Interviewer: The target is the terminase small subunit from Paraburkholderia: MSKPAEAPFMNPRLSVKPAEYKRLAGEVLETTRTYVERLSSLAMLARTLRIGIAMNHCDRRDQMLLAELLERTAHQYETEANIERGKMTVVMADAEEAESNAARRRKGLGESVAPRTRTRRKVGASVTALA

The starting minibinder is: MSEEKKELIAASIENQKLLLTVAIPQTIANVAAASGGDGEILKMLEEVAEEAKKLQKRLEEVEKNIGDDALEKLGEIHKEIVNLVEKLLQ

Here is the predicted structure of the unmutated complex.
């Protein structure tokens, strides 16, 4: 895909090419769309419970089951959102490390870039799979 | 037909569509992922999915031909949807 950043002036902190920026923006857009859909789904589940009560076709047992479904669905979406937040936290840490390394290169041009070993990281989990 | 009754019918159809096309399939996927491949669980999930498809067709028929008995039919469909939810939560 892309080679290393040779032009440190172009987005020097993250070495982001226009195509990569478009890809990242697209991933954020899809994540936002997913959250809107999930909030809409939760609102409709709550509406389903309310309408069932109003229709008098939903006895107490049915009400409890639908409430449990609402609770479990909301919990699942929260869990998935927390997982996605964790992935973004890793992405931010990687970006901050890359920015720090670029600043060191500017300061000591021609000097060795002494990486601090290891903290590389953890996960390469990208944010691409949200749809 | 009264405006209030029309609104309730429309809301009920929308809610049942949400349950059948979003909530139940999502729950099926979640139960399947947690099942560890258990054959009895997967078979139950296939049965729930098949029953949900039948209920979708019944809901579509009510939507096409809203008559004096629309709320009664929607109530029957609602009960069966809740029965599927109960199976998924067990």

All structures and binding outcomes here are computed predictions, not measurements.

The first trial is Lys79Gln, in the binder's third helix, where the lysine forms salt bridges with target Asp59 and Asp62. What happens?

Designer: The change is disfavored by the calculation, and the variant has no reliable pose. Glutamine is neutral, so it probably gives up the attraction to this acidic patch. The starting design remains the template, the best so far, on which each change is made.

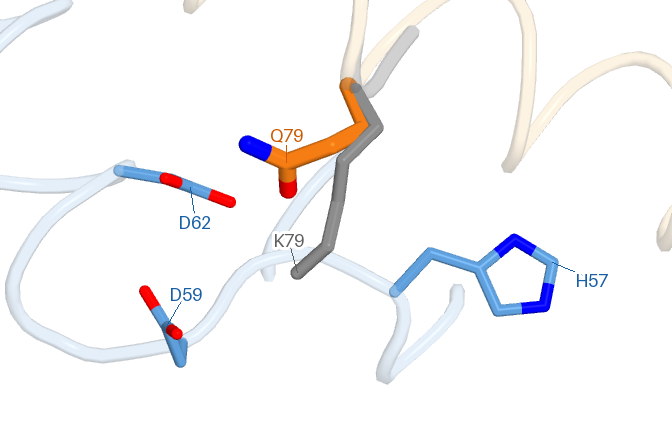
Lys79Gln overlaid on the template's pose, with the old side chain gray, the new one orange, and target His57, Asp59 and Asp62 blue. Here and below, any dashes link polar atoms that lie close in one sampled model; the text counts only contacts that most of the models share.

Interviewer: In the binder's first helix, Leu19 rests against target Leu45 and Thr48. What about Leu19Gly?

Designer: It is predicted to diminish binding, and its placement is uncertain. Glycine removes the nonpolar side chain and tends to destabilize helices, and either effect could be responsible.

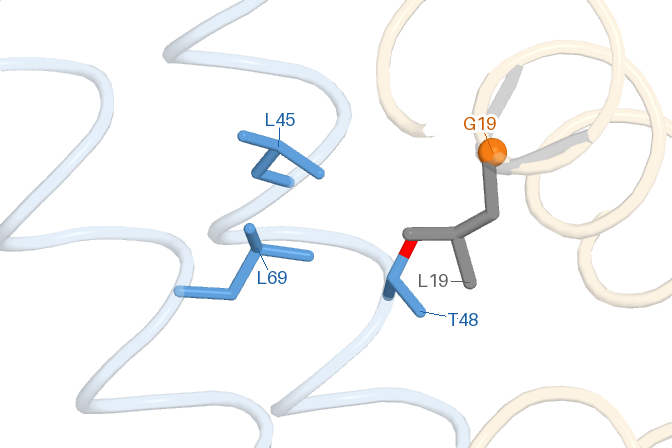
Leu19Gly overlaid on the template's pose, near target Leu45, Thr48 and Leu69.

Interviewer: Binder Ser12, in the same helix, makes no consistent target contact. How does Ser12Ala fare?

Designer: Predicted binding is about the same, so serine stays. There is no dependable pose to interpret, but exchanging small side chains here plausibly disturbs little.

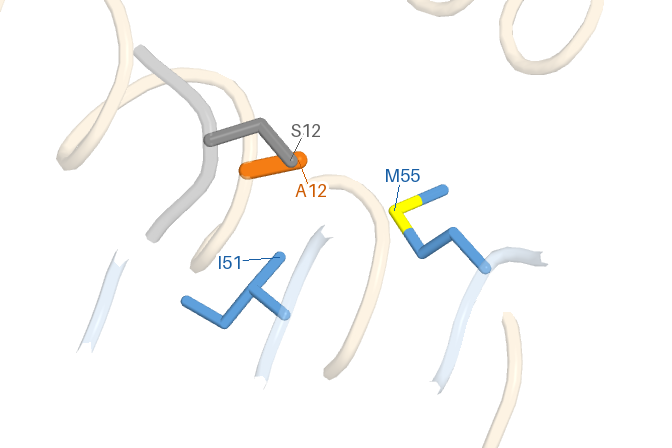
Ser12Ala with target Ile51 and Met55.

Interviewer: Back at the binder lysine that pairs with target Asp59 and Asp62, what does Lys79Glu do?

Designer: The calculation disfavors it. Its contacts are unresolved, though glutamate would presumably repel the aspartates. Since neutral glutamine also loses, the positive charge seems to be what matters.

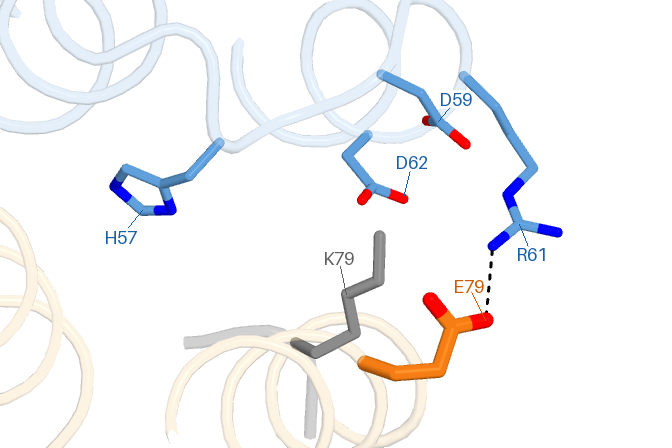
Lys79Glu with target His57, Asp59, Arg61 and Asp62.

Interviewer: Leu89, near the end of the binder's third helix, lies against target Glu68 and Arg72. And Leu89Tyr?

Designer: That is predicted to diminish binding, with no clear docking position. Leucine can nestle against the carbon stretches of those charged side chains, where a larger, rigid ring may fit poorly.

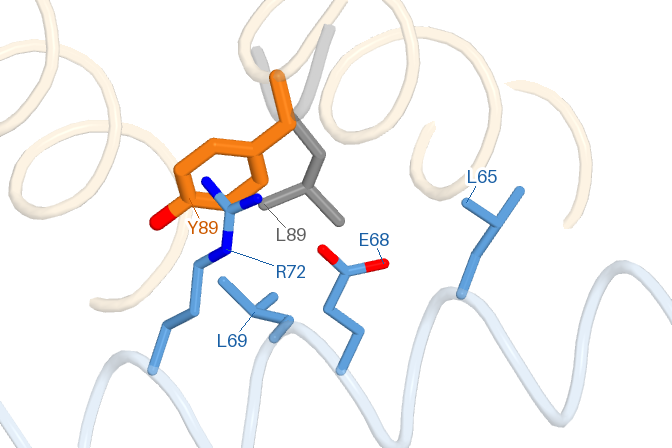
Leu89Tyr overlaid on the template's pose, near target Leu65, Glu68, Leu69 and Arg72.

Interviewer: Ala11 in the binder's first helix just grazes target Ile51. What comes of Ala11Leu?

Designer: It is disfavored by the calculation. Leucine suits an isoleucine neighbor chemically, but there may be too little room. Without a trustworthy pose, that remains a guess.

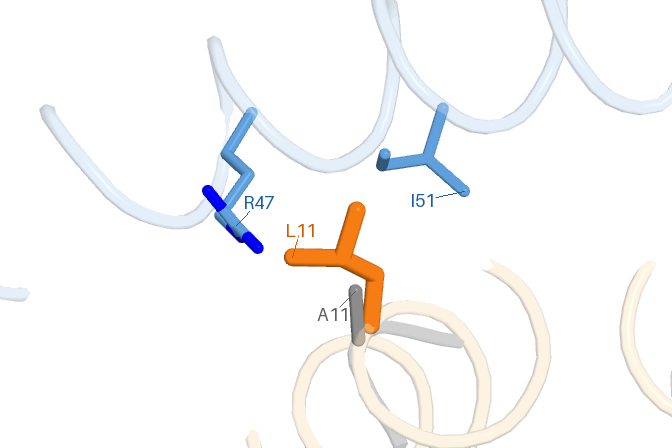
Ala11Leu overlaid on the template's pose, near target Arg47 and Ile51.

Interviewer: What about Ser12Met, at the binder serine with no regular partner?

Designer: Binding is predicted to diminish, and the variant cannot be placed reliably. As alanine is tolerated, the longer side chain may crowd this spot. The starting design is still the template.

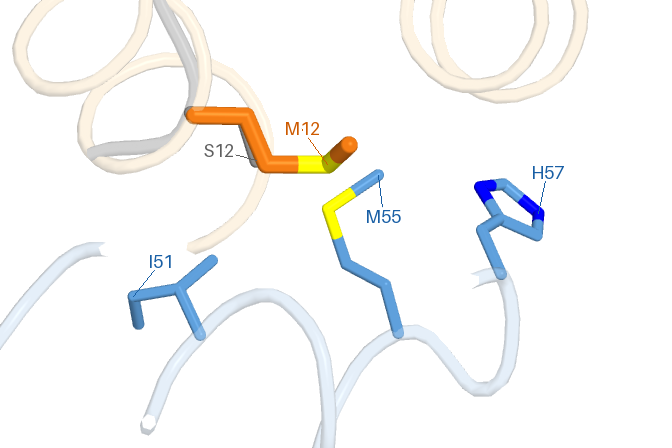
Ser12Met overlaid on the template's pose, near target Ile51, Met55 and His57.

Interviewer: Leu18, in the binder's first helix, touches target Ser41 and Met44. How does Leu18Phe fare?

Designer: It is strongly favored by the calculation and becomes the template. Phenylalanine keeps those contacts and also reaches target Leu45. Elsewhere, hydrogen bonds appear from binder Asn15 to target Arg47 and from binder Gln26 to target Tyr77. The broad ring probably covers this largely nonpolar patch more fully, helping to seat the whole helix.

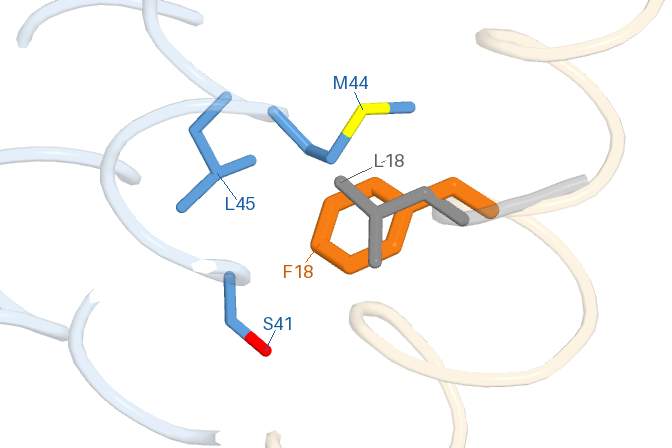
Leu18Phe with target Ser41, Met44 and Leu45.

Interviewer: With that ring against target Ser41, Met44 and Leu45, what does Phe18Ser do?

Designer: It is predicted to diminish binding sharply. Serine touches only target Met44. Binder Asn15 switches its hydrogen bond from target Arg47 to Thr48 and meets target Ile51, while binder Val22 meets target Met44. These shifts apparently cannot replace the surface the ring buries, so Phe18 stays.

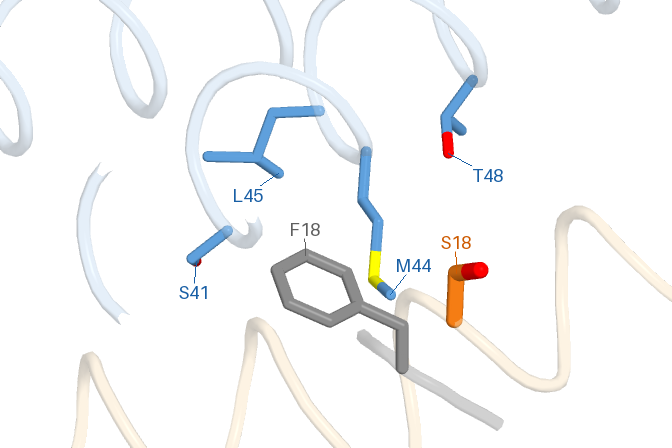
Phe18Ser with target Ser41, Met44, Leu45 and Thr48.

Interviewer: Binder Leu89 now contacts target Leu65, Glu68, Leu69 and Arg72, with a backbone hydrogen bond to that arginine. What about Leu89Asp?

Designer: The calculation strongly disfavors it and yields no convincing pose. Aspartate might seem a partner for the arginine, but it likely sacrifices nonpolar packing and brings a like charge near target Glu68.

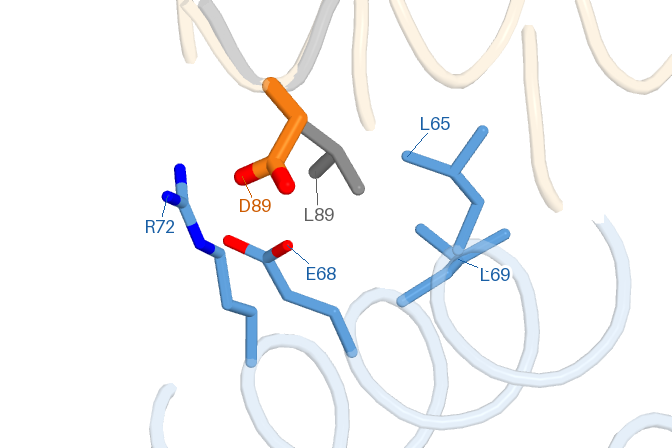
Leu89Asp overlaid on the template's pose, near target Leu65, Glu68, Leu69 and Arg72.

Interviewer: Val82, in the binder's third helix, sits against target Asp62, Leu65 and Leu66. And Val82Glu?

Designer: Predicted binding diminishes greatly, and the arrangement is uncertain. The change would probably bury a negative charge among leucines and beside an aspartate, both costly.

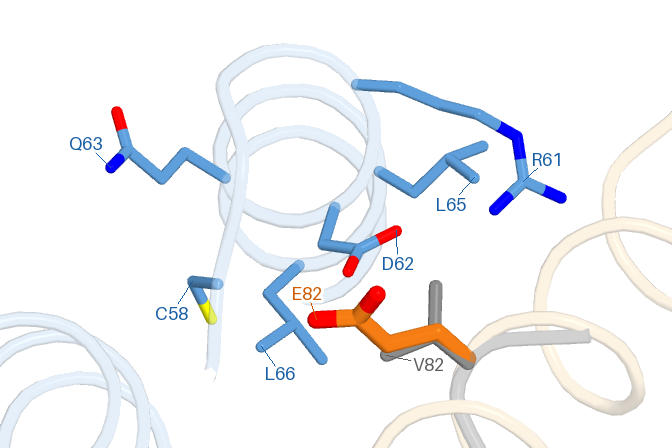
Val82Glu overlaid on the template's pose, near target residues including Asp62, Leu65 and Leu66.

Interviewer: Glu14, in the binder's first helix, has a salt bridge to target Arg47. What follows from Glu14Val?

Designer: The calculation shows no real preference, so glutamate stays. Valine loses the bridge and only brushes target Met44. The bridge may contribute little, as is common when water competes for the charges.

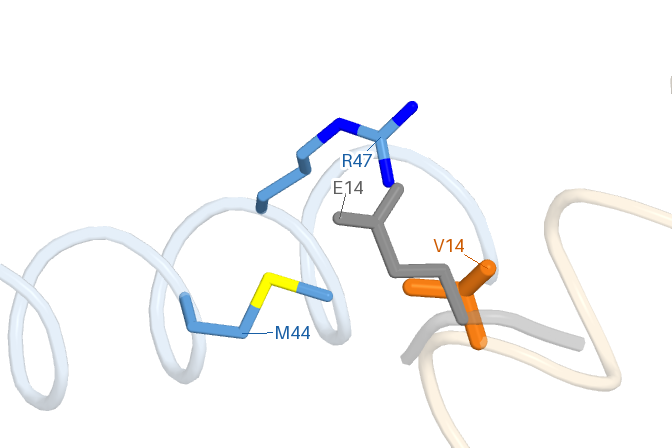
Glu14Val with target Met44 and Arg47.

Interviewer: Earlier in that helix, binder Leu8 leans on target Met55. How does Leu8Gly fare?

Designer: It is predicted to boost binding and joins Phe18 in the template. Glycine hardly contacts the methionine, while binder Ser12 leaves target Met55 and hydrogen-bonds to target His57. Removing bulk may let the helix settle differently beside the target's loop, though the contacts do not fully explain the gain.

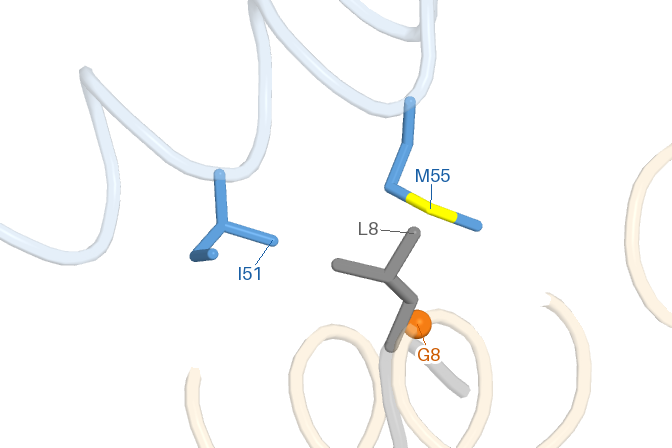
Leu8Gly with target Ile51 and Met55.

Interviewer: Leu71, in the binder's third helix, also lies against target Met55. What about Leu71Glu?

Designer: Predicted binding is essentially unchanged, and leucine is kept. Glutamate still touches the methionine, perhaps using its carbon stem while the charge faces water.

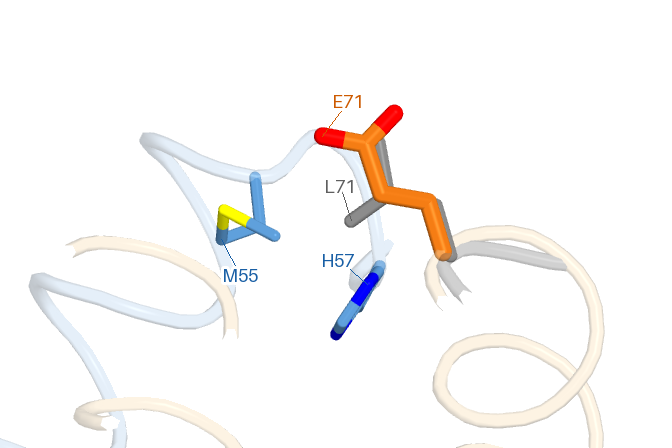
Leu71Glu with target Met55 and His57.

Interviewer: Farther along, binder Asn83 hydrogen-bonds to target Arg61. What does Asn83Asp do?

Designer: It is neither favored nor disfavored by the calculation, so the template stands. The hydrogen bond becomes a salt bridge, but binder Glu86 already pairs with that arginine, which may leave little to gain.

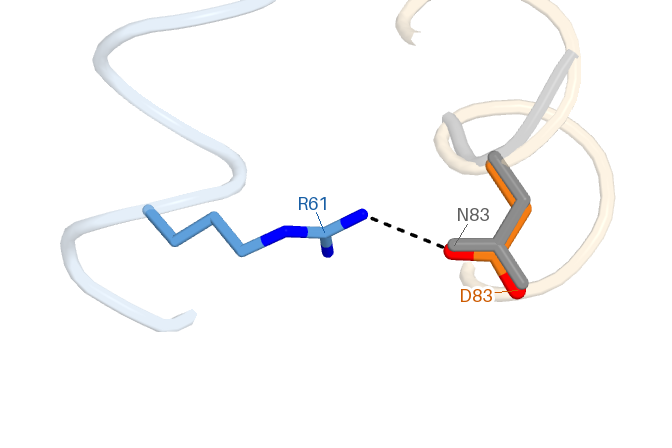
Asn83Asp with target Arg61.

Interviewer: His78, in the same binder helix, meets His57 and Cys58 in the target's loop. And His78Met?

Designer: The calculation favors it, and it enters the template alongside Gly8 and Phe18. Methionine touches the same residues. Target His57 gains a backbone hydrogen bond with binder Leu71 and loses its bond to binder Ser12. A flexible, nonpolar side chain may conform to the loop better than histidine's polar ring.

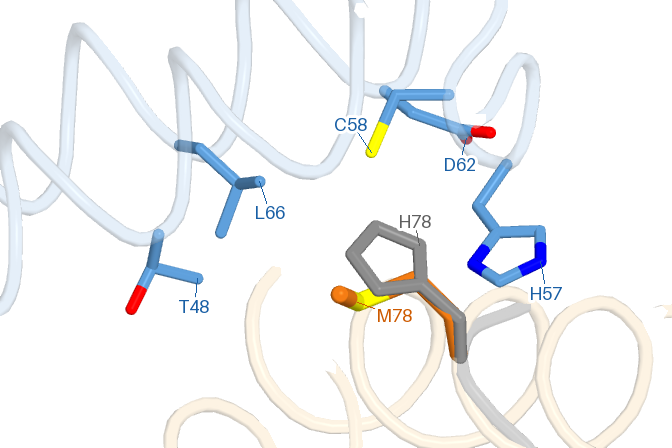
His78Met with target Thr48, His57, Cys58, Asp62 and Leu66.

Interviewer: Val85, in the binder's third helix, contacts target Leu69. What comes of Val85Asn?

Designer: It is predicted to diminish binding markedly, with no well-defined pose. Asparagine is similar in size, so polarity is the likely problem: a leucine side chain offers its amide no hydrogen-bond partner.

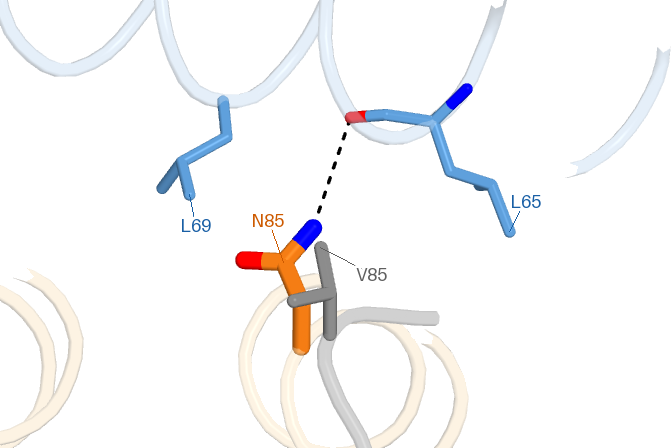
Val85Asn with target Leu65 and Leu69.

Interviewer: Binder Phe18 still covers target Ser41, Met44 and Leu45. How does Phe18Leu fare in this template?

Designer: It is heavily disfavored by the calculation. Leucine retains only target Met44. Binder Val22 and Ala23 also meet that methionine, and binder Asn15 replaces Ala11 against target Ile51. Binder Gln26 loses its packing against target Tyr77, and binder Leu71 its backbone bond to target His57. The ring seems to position much of the interface, so it stays.

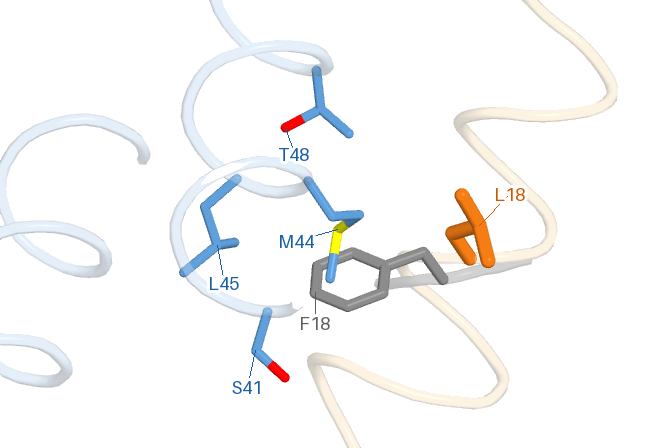
Phe18Leu with target Ser41, Met44, Leu45 and Thr48.

Interviewer: Binder Leu19 now touches target Thr48 and Leu66. What about Leu19Val?

Designer: Predicted binding holds about level, so leucine remains. Valine keeps target Thr48 but loses Leu66, while binder Glu14 and Asn15 gain packing against target Met44 and Arg47, respectively. A smaller nonpolar side chain apparently suffices, whereas glycine in the starting design does not.

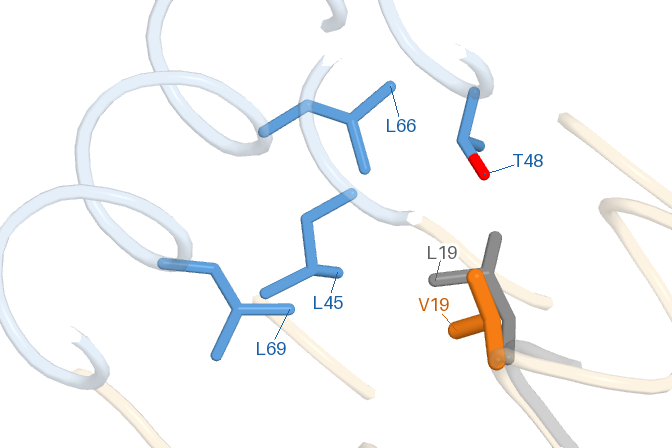
Leu19Val with target Leu45, Thr48, Leu66 and Leu69.

Interviewer: Which design ranks best overall?

Designer: The one carrying Leu8Gly/Leu18Phe/His78Met. The calculation strongly favors it over the start, and its interface is confidently predicted. Its sequence is: MSEEKKEGIAASIENQKFLLTVAIPQTIANVAAASGGDGEILKMLEEVAEEAKKLQKRLEEVEKNIGDDALEKLGEIMKEIVNLVEKLLQ

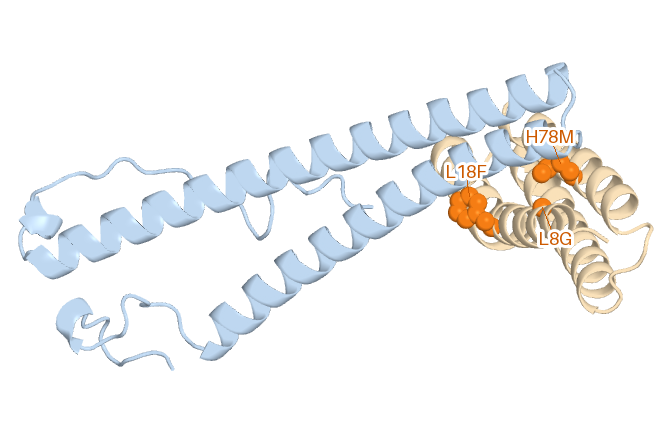
The final complex, with the target pale blue, the binder pale orange, and Leu8Gly/Leu18Phe/His78Met marked by orange spheres.

Interviewer: What does this target want from a binder?

Designer: The predictions favor well-fitted nonpolar side chains on the binder's first and third helices. On the first, Phe18 covers target Ser41, Met44 and Leu45, and leucine or valine at 19 meets target Thr48. Small residues are preferred at binder positions 8, 11 and 12. Binder Asn15 and Gln26 add hydrogen bonds, though no trial tests them directly.

On the third helix, the predictions favor Met78 against the target's loop, with Val82, Val85 and Leu89 along target Leu65, Leu66 and Leu69. They also favor a positive charge at binder position 79, facing target Asp59 and Asp62. The charge changes tried at binder positions 14, 71 and 83 make little difference.

They argue against shrinking the binder's Phe18, placing glycine at 19, adding bulk at 11, 12 or 89, removing the positive charge at 79, or putting polar or charged side chains at 82, 85 or 89.